Designing an antibody against a HigA antidote protein

The target is a HigA-family addiction module antidote protein from Thermodesulfobacteriota.

Target sequence: MSKLKPITPGEILLEEFLKPMGLSQYRLAKEVGVPAQRISEIVAGKRSITADTDLRLCKFFGLSNGYWLRAQAAHDTEVAERKMGRVLTKIKPWTTVMAQQSAENDALDQRAS

Starting antibody Fv, numbered sequentially along each chain: VH: EVQLQQSGPELVKPGASVKMSCKASGYTFTSYVIHWVKQKPGQGLEWIGYIYVGSFLLKYNEKFKGKATLTSDKSSSTAYMELSSLTSEDSAVYYCARYREDIYWGQGTLVTVSA VL: DIVMTQSPATLSVTPGDRVSLSCRASQSVIRSFHWYRQKSHESPRLLIKYVNELASGIPSRFSGSGSGSDFTLSINSVEPEDVGVYYCQNSILLIWTFGSGTKLEIK

In silico complex, binder last:
């Protein structure tokens, strides 16, 4: 029943990397050369991942570049989708727009003949 | 209590493909990582890779690149693995395992490749 | 890549014996180290997580110890149900590697 809460890049970092490795946020910050507050805010979900931060973390953990940015995009897209239901239902796919335009053109052609 | 339910056994011919599933139940509040593991009869455990359910965050053991393809569907909490170009070397039990706080294993999917 | 080396390959014991199984990692895995038991025709079952933490539902006769690269699983009084293959596992950086296993047999 309950939906999975969208997970932030910071939660992934904490739960899947730092905790299993026994690595503190402070130690990570020192190893990747950033202020400790940057790491703590990312973990808390209060700071977005930049390309700079992504590259530093990917280098340190041996991940493909963009790993953390892709996690952020997935999270942000899901959060937006959960909020935008009514807005999105009002947007017609292009194929629907084209089908309606063709039906209008056909109706006008019948009247002209 | 977390349970991982895997799809049933598969009997397939060489050269074919097979796609198996791993569905979490009893799961709670956050997304999870699913690992896949191969075990040939009477042999040890061999890691295939992982996927973060609901995203394209994944990693393969280099040995299985081109053989295994991992996907997922977050709306159903299901992870999938497809094995391509099957040979007798692919005959094994394939496990999924969830890695979050604790580590939980599915019951395994037996794949038998037979001419 | 981290290599996990288990010893012995096979251990034959009598119920009530105290036994120790060894696993060495080729480099430090810090605390990303776990022990499993696999009974015949079953999936692996987590016994010990993060070196020395007993997994849920696992009897207290099981314990884990070690640090860095050398790890031990202890069973202080072996029971007949403990027959199976024991695997050590490293999970550092979400990359899983397993030892080759120690088969525990009852004499």

All structures and outcomes here are computed predictions, with no measured affinities behind them.

Q: Heavy Phe56 grazes target Arg70, while heavy Leu57 lies against target Tyr67, Arg70 and Ala71. Heavy Tyr99 meets target Pro20, and light Ile30 target Met21. What happens with heavy F56G, L57I and Y99W plus light I30E?

A: The variant comes out behind in the prediction, so the starting design remains the baseline. No reliable pose emerges, and no single mutation can be blamed.

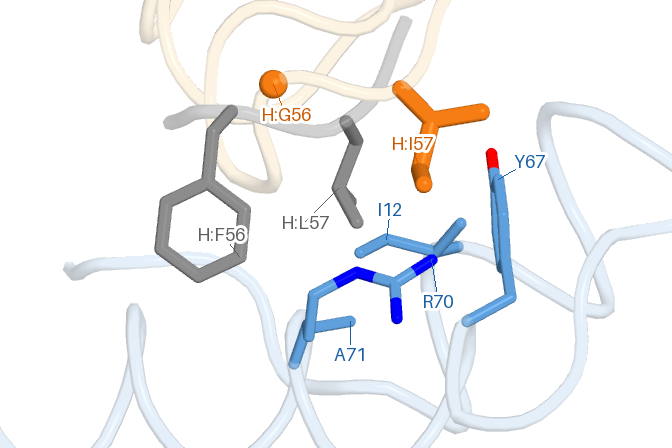
Heavy L57I and F56G near target Tyr67, Arg70 and Ala71, with old side chains gray, new ones orange and target residues blue. Throughout, dashed lines are the polar contacts of just the one model drawn; the text counts only contacts that most of the models share.

Q: Light Leu93 rests against target Met21 and Phe61. What if light L93G joins heavy L57V, at the leucine beside target Tyr67?

A: This also falls behind the baseline, with its placement uncertain. Trimming both leucines may sacrifice too much nonpolar contact.

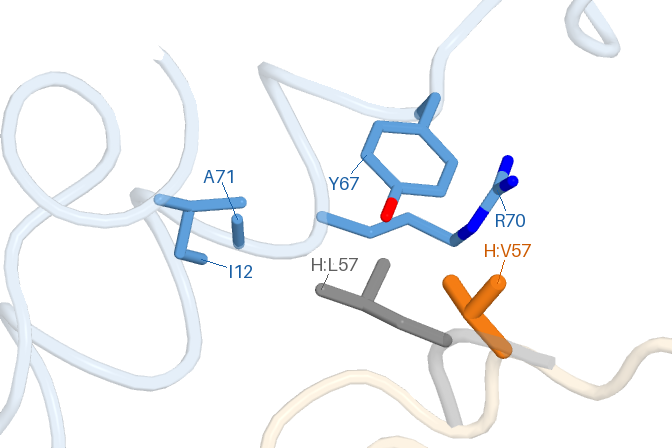
Heavy L57V near target Tyr67, Arg70 and Ala71.

Q: Heavy Val33 brushes target Glu16, and light Tyr50 leans on target Pro20. How do heavy V33I and light Y50A fare?

A: The prediction comes out about level, and the baseline stays. Neither new residue keeps a stable contact, but heavy Tyr99 reaches target Glu16 and light Leu93 reaches target Phe17, perhaps compensating.

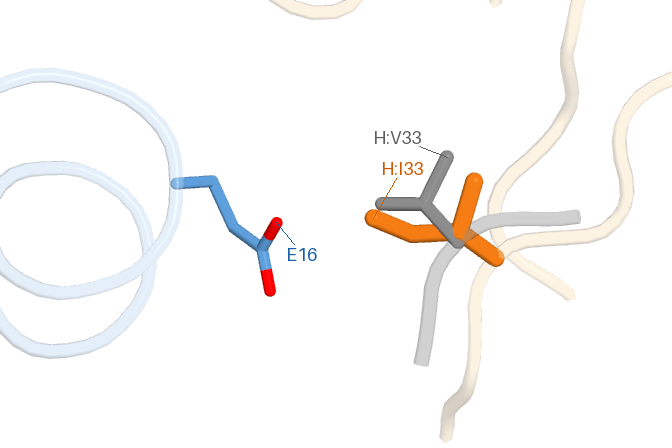
Heavy V33I beside target Glu16.

Q: Light Ser32 hydrogen-bonds to the target's Pro20 backbone, and light Ser91 has no lasting contact. Light Ile92 skims target Met21, and light Leu94 covers target Glu16 and Phe17. What do light S32Y, S91Y, I92Y and L94A do?

A: They come out ahead in the prediction and enter the baseline. Light Tyr32 lies against target Lys19 and Pro20, light Tyr91 meets target Pro20 and hydrogen-bonds to target Glu16, and light Tyr92 covers target Met21. The broad rings plausibly outweigh light Ala94's fainter touch and the contacts lost by light Tyr50 and Leu93.

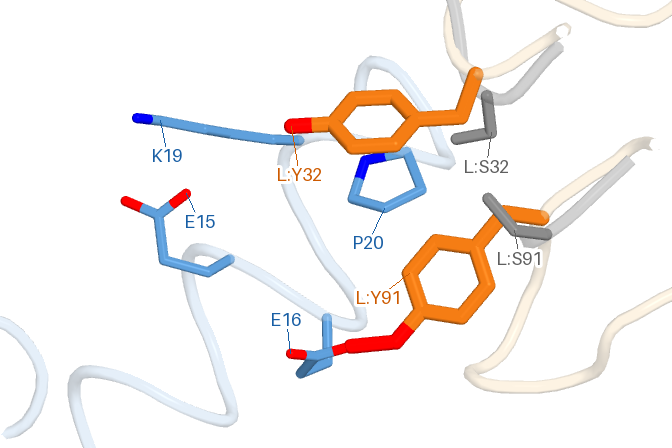
Light S32Y and S91Y near target Glu16, Lys19 and Pro20, with the old binder laid onto the new pose.

Q: Heavy Ser55 just reaches target Ala74, and light Ile30 now only skims target Pro20, Met21 and Gly22. What about heavy S55Y with light I30T?

A: The pair moves ahead in the prediction and is kept. Heavy Tyr55 nestles against target Ile7 and Ala74, light Thr30 against target Pro20 and Met21. They hydrogen-bond to the target backbone at Ile7 and Pro20 respectively, so both probably benefit from combining a hydroxyl with nonpolar surface.

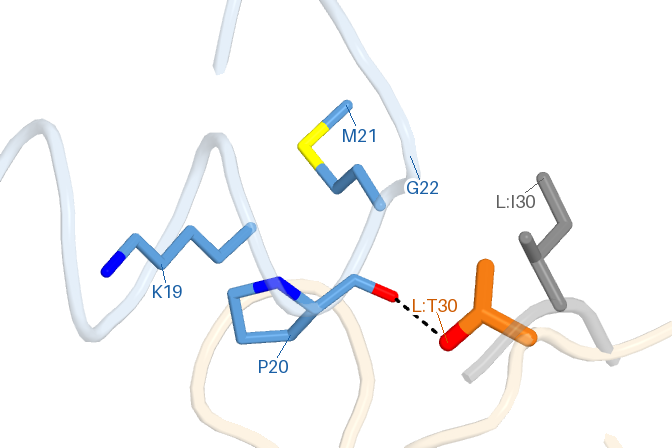
Light I30T near target Pro20, Met21 and Gly22.

Q: Heavy Gly54 makes no consistent contact, and light Leu93 touches target Met21. What follows from heavy G54R and light L93G?

A: This variant comes out ahead and becomes the baseline. Heavy Arg54 lies along target Pro6 and forms a likely helpful salt bridge with target Glu78, despite like-charged target Arg82 nearby. Light Gly93 keeps only faint contact. The pose shifts: heavy Lys74 loses its salt bridges, heavy Tyr55 reaches target Ile12, and heavy Lys59 engages target Leu63 and the Gly62 backbone.

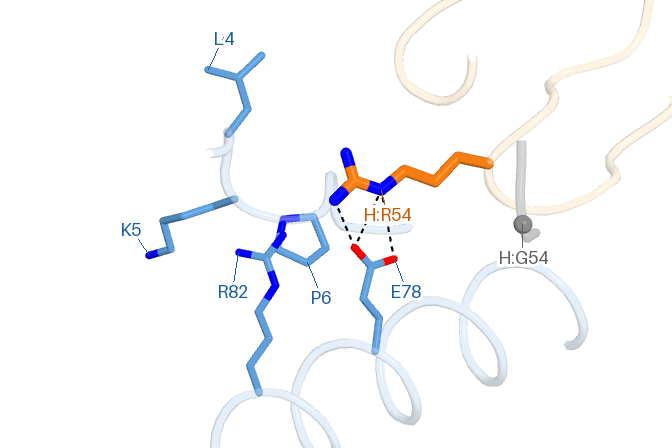
Heavy G54R near target Pro6, Glu78 and Arg82.

Q: Heavy Tyr55 now sits among target Ile7, Ile12, Ala71, Ala74 and His75, and heavy Leu57 still meets target Tyr67, Arg70 and Ala71. How do heavy Y55N and L57G compare?

A: They land far behind in the prediction. The pose moves, and heavy Asn55 and Gly57 merely graze target Arg70 and Tyr67 respectively. Both seem too small for this largely nonpolar patch.

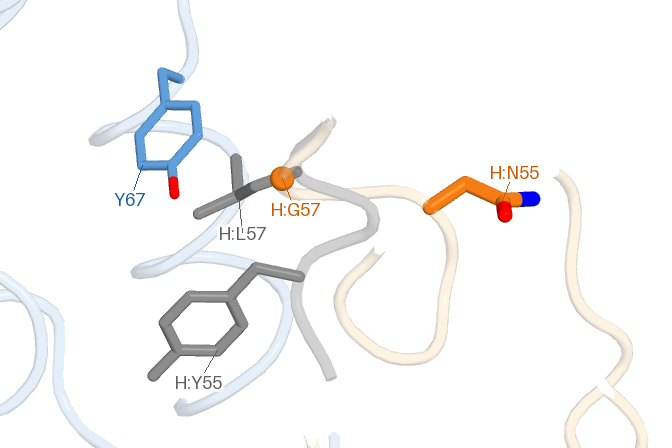
Heavy Y55N and L57G near target Tyr67, with the old binder laid onto the new pose.

Q: Heavy Leu58 brushes target Tyr67, which heavy Leu57 contacts more fully. What do heavy L57I and L58T bring?

A: The prediction puts them far behind. Heavy Ile57 keeps target Tyr67 and Ala71 but loses Arg70, and heavy Thr58 loses touch. Branching nearer the backbone may fit poorly, though these small contact changes hardly explain so large a drop.

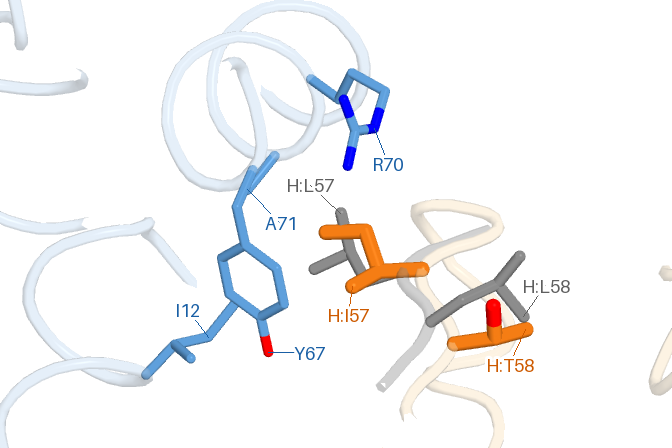
Heavy L57I and L58T near target Tyr67, Arg70 and Ala71.

Q: Heavy Tyr99 grazes target Glu16, and heavy Glu101 has no regular partner. What if heavy Y99T and E101G accompany heavy L57V and L58T, beside target Tyr67?

A: The set comes out behind. Heavy Val57 holds only target Tyr67, which heavy Thr58 brushes, while heavy Thr99 and Gly101 make no stable contact. Valine's shorter reach may contribute.

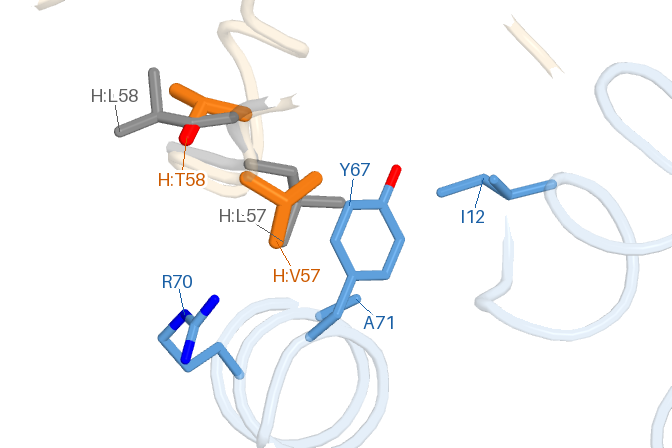
Heavy L57V and L58T near target Tyr67, Arg70 and Ala71.

Q: Light Thr30 hydrogen-bonds to the target's Pro20 backbone, and heavy Leu57 spans target Tyr67, Arg70 and Ala71. How does light T30E fare with heavy L57I?

A: It finishes far behind, without a dependable pose. Glutamate cannot ordinarily donate threonine's hydrogen bond, but the isoleucine is equally suspect.

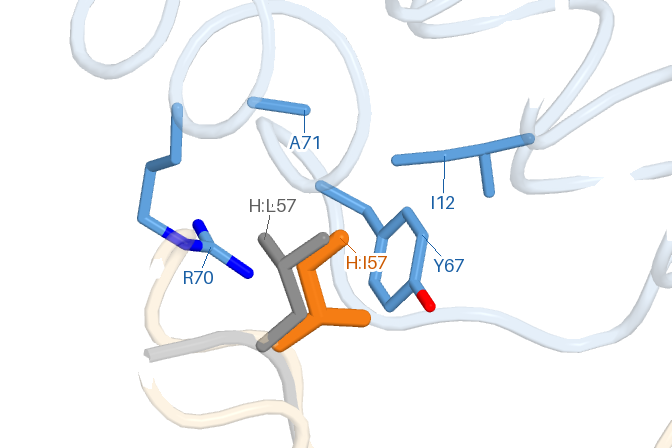
Heavy L57I near target Tyr67, Arg70 and Ala71, laid onto the earlier design's pose.

Q: Heavy Tyr50 hydrogen-bonds to target Tyr67, which heavy Leu58 skims. Light Thr30 holds target Pro20 and Met21, and light Gly93 grazes target Phe17 and Met21. What comes of heavy Y50D and L58I with light T30L and G93T?

A: The result is behind the baseline. Heavy Asp50 loses contact, and the other new residues touch only lightly. In the shifted pose, heavy Arg54 gains contacts, but heavy Tyr50's and light Thr30's hydrogen bonds are gone, along with those of heavy Lys59 and light Tyr91. Those losses probably dominate.

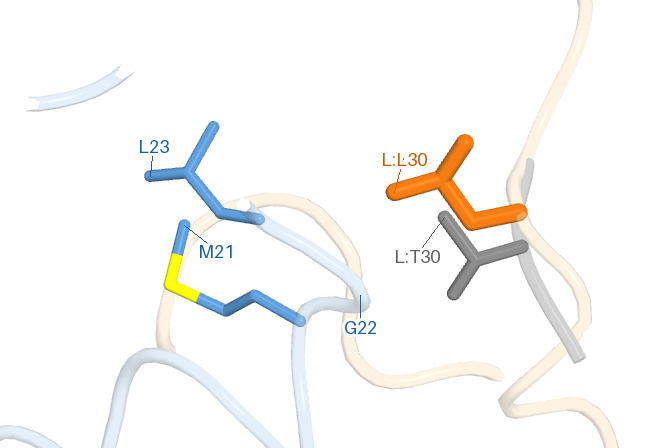
Light T30L near target Met21 and Gly22, with the old binder laid onto the new pose.

Q: Heavy Tyr55 hydrogen-bonds to the target's Ile7 backbone, and light Ala94 now rests against target Phe17. What happens with heavy Y55K and light A94G?

A: They come out far behind, with no trustworthy placement. A charged, flexible lysine is probably a poor substitute for the ring, and glycine removes a methyl contact.

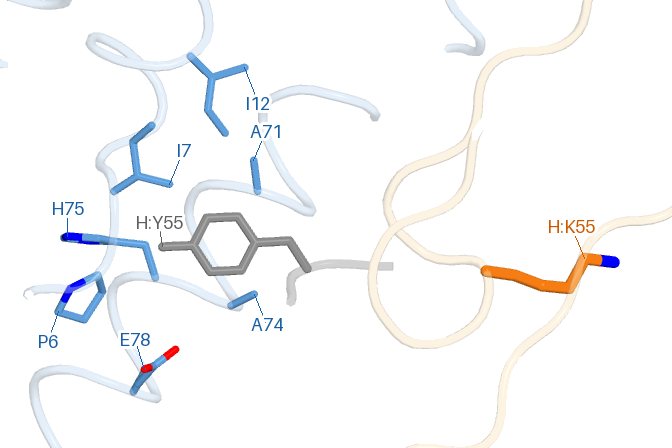
Heavy Y55K near target Ile7, Ile12 and His75, laid onto the earlier design's pose.

Q: Light Thr30 contacts target Pro20 and Met21, and light Gly93 skims target Phe17 and Met21. What about light T30S and G93P?

A: The prediction places this pair behind. Light Pro93 settles against target Met21, but light Ser30 loses the backbone hydrogen bond, and light Tyr91 loses its bond to target Glu16. Threonine's methyl may help position its hydroxyl.

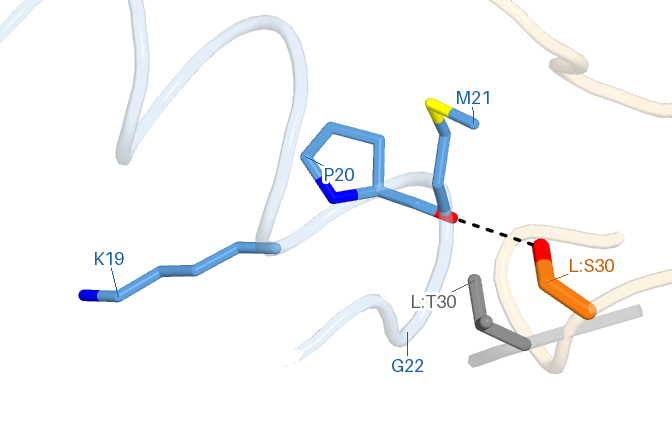
Light T30S near target Pro20 and Met21.

Q: Heavy Arg54 pairs with target Glu78, and heavy Tyr55 fills the space by target Ile7. Where do heavy R54Q and Y55D leave the design?

A: It ends up far behind, its pose unresolved. Glutamine cannot form the salt bridge, and aspartate would likely put a charge against nonpolar surface.

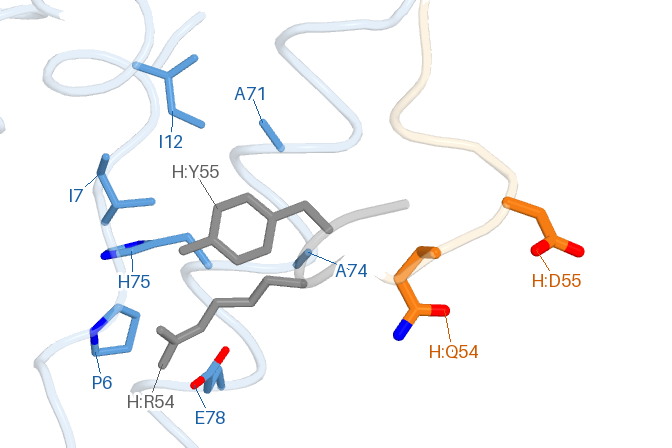
Heavy R54Q and Y55D near target Ile7 and Glu78, laid onto the earlier design's pose.

Q: Neither heavy Ile103 nor light Arg31 touches the target consistently. What do heavy I103T and light R31K do?

A: They come out ahead in the prediction and join the baseline. Neither new residue makes stable contact, but heavy Arg100 gains a salt bridge to target Glu16, while heavy Tyr52 leaves target Ile12. Any benefit seems indirect, and the contacts do not show how it arises.

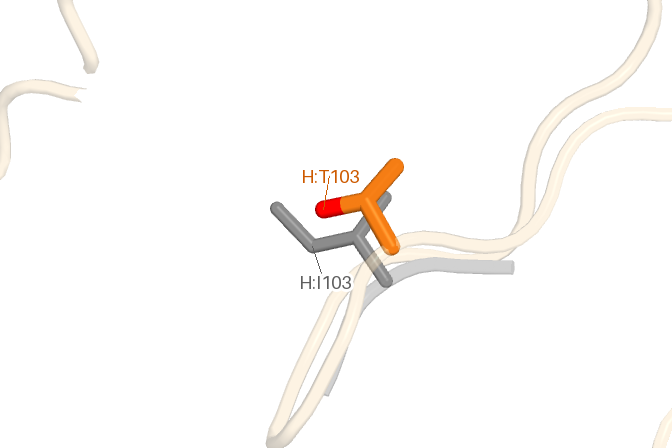
Heavy I103T, with no target residue close enough to draw.

Q: Light Tyr32 covers target Lys19 and Pro20, and light Gly93 brushes target Phe17 and Met21. How do light Y32R and G93D fare?

A: Both together fall far behind, and no convincing pose forms. Arginine may be repelled by target Lys19, while aspartate would face nonpolar neighbors.

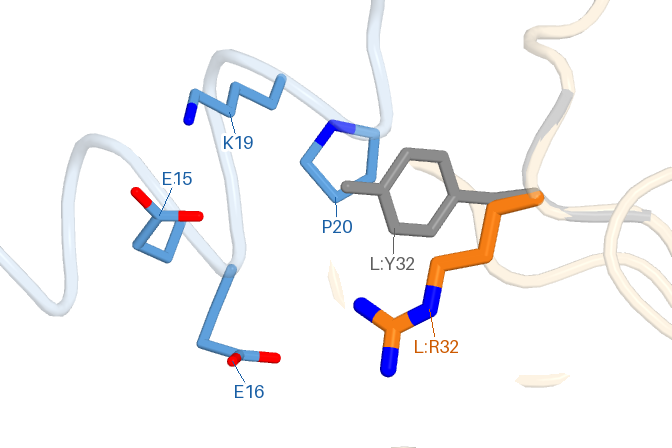
Light Y32R near target Lys19 and Pro20, laid onto the earlier design's pose.

Q: Heavy Arg54, Tyr55 and Leu57 engage target Glu78, Ile7 and Tyr67 respectively, and light Thr30 holds target Pro20. What follows from heavy R54G, Y55P and L57I with light T30E?

A: This combination comes out far behind and cannot be placed reliably. It probably disrupts both chains' footholds at once.

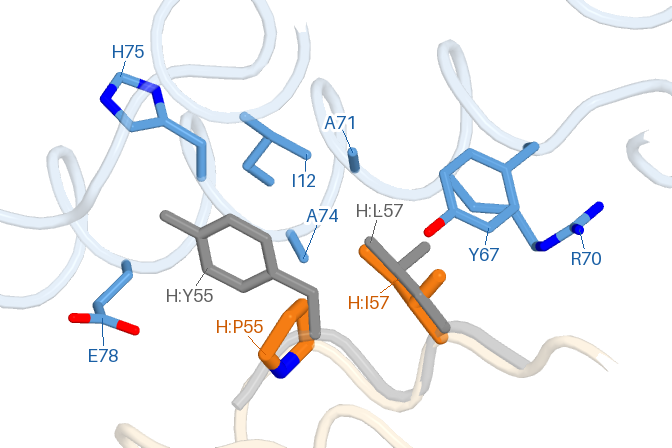
Heavy Y55P and L57I near target Tyr67, Ala74 and His75, laid onto the earlier design's pose.

Q: Heavy Tyr50 hydrogen-bonds to target Tyr67, and light Tyr91 to target Glu16 while touching target Pro20. What about heavy Y50A and light Y91N?

A: The prediction leaves them far behind. Heavy Ala50 loses contact, light Asn91 only grazes target Pro20, and heavy Arg100's salt bridge disappears. The shorter side chains apparently cannot reach the tyrosines' partners.

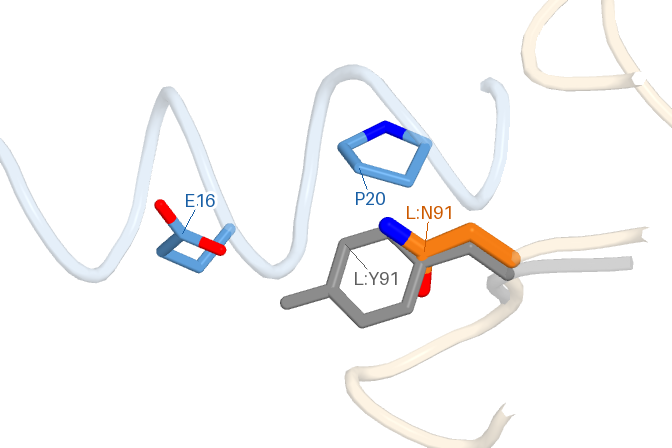
Light Y91N near target Glu16 and Pro20.

The best design is the baseline reached with heavy I103T and light R31K. It comes out far ahead of the start in the prediction, with a confidently modelled interface.

Final sequence: VH: EVQLQQSGPELVKPGASVKMSCKASGYTFTSYVIHWVKQKPGQGLEWIGYIYVRYFLLKYNEKFKGKATLTSDKSSSTAYMELSSLTSEDSAVYYCARYREDTYWGQGTLVTVSA VL: DIVMTQSPATLSVTPGDRVSLSCRASQSVTKYFHWYRQKSHESPRLLIKYVNELASGIPSRFSGSGSGSDFTLSINSVEPEDVGVYYCQNYYGAIWTFGSGTKLEIK

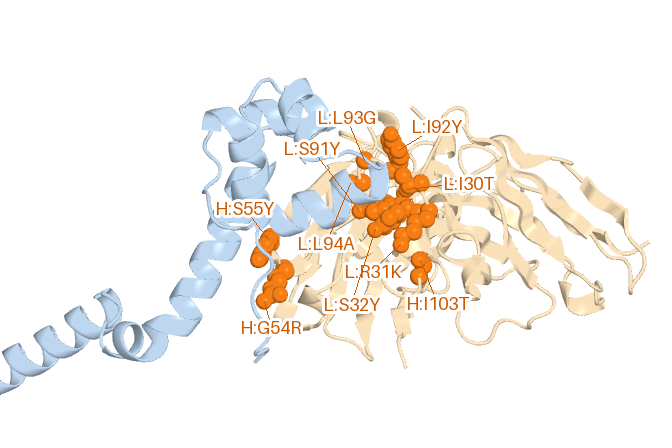
The final complex, with the target pale blue, the binder pale orange and side chains that differ from the start as orange spheres.

Mutations always came in groups, so each position's preference is an inference. On the heavy chain, the predictions favor Tyr55 filling the space among target Ile7, Ile12, Ala71, Ala74 and His75, with Leu57 alongside against target Tyr67, Arg70 and Ala71. They also favor long, positive heavy Arg54 and Arg100 opposite target Glu78 and Glu16, and hydrogen bonds from heavy Tyr50 and Lys59 to target Tyr67 and the Gly62 backbone.

On the light chain, they favor tyrosines at 32, 91 and 92 around target Glu16, Lys19, Pro20 and Met21, Thr30 bonding to the target's Pro20 backbone, and small Gly93 and Ala94 near target Phe17. They argue against replacing heavy Leu57 even with isoleucine or valine, shrinking these interface tyrosines, or placing charges at heavy 55 or light 30, 32 and 93.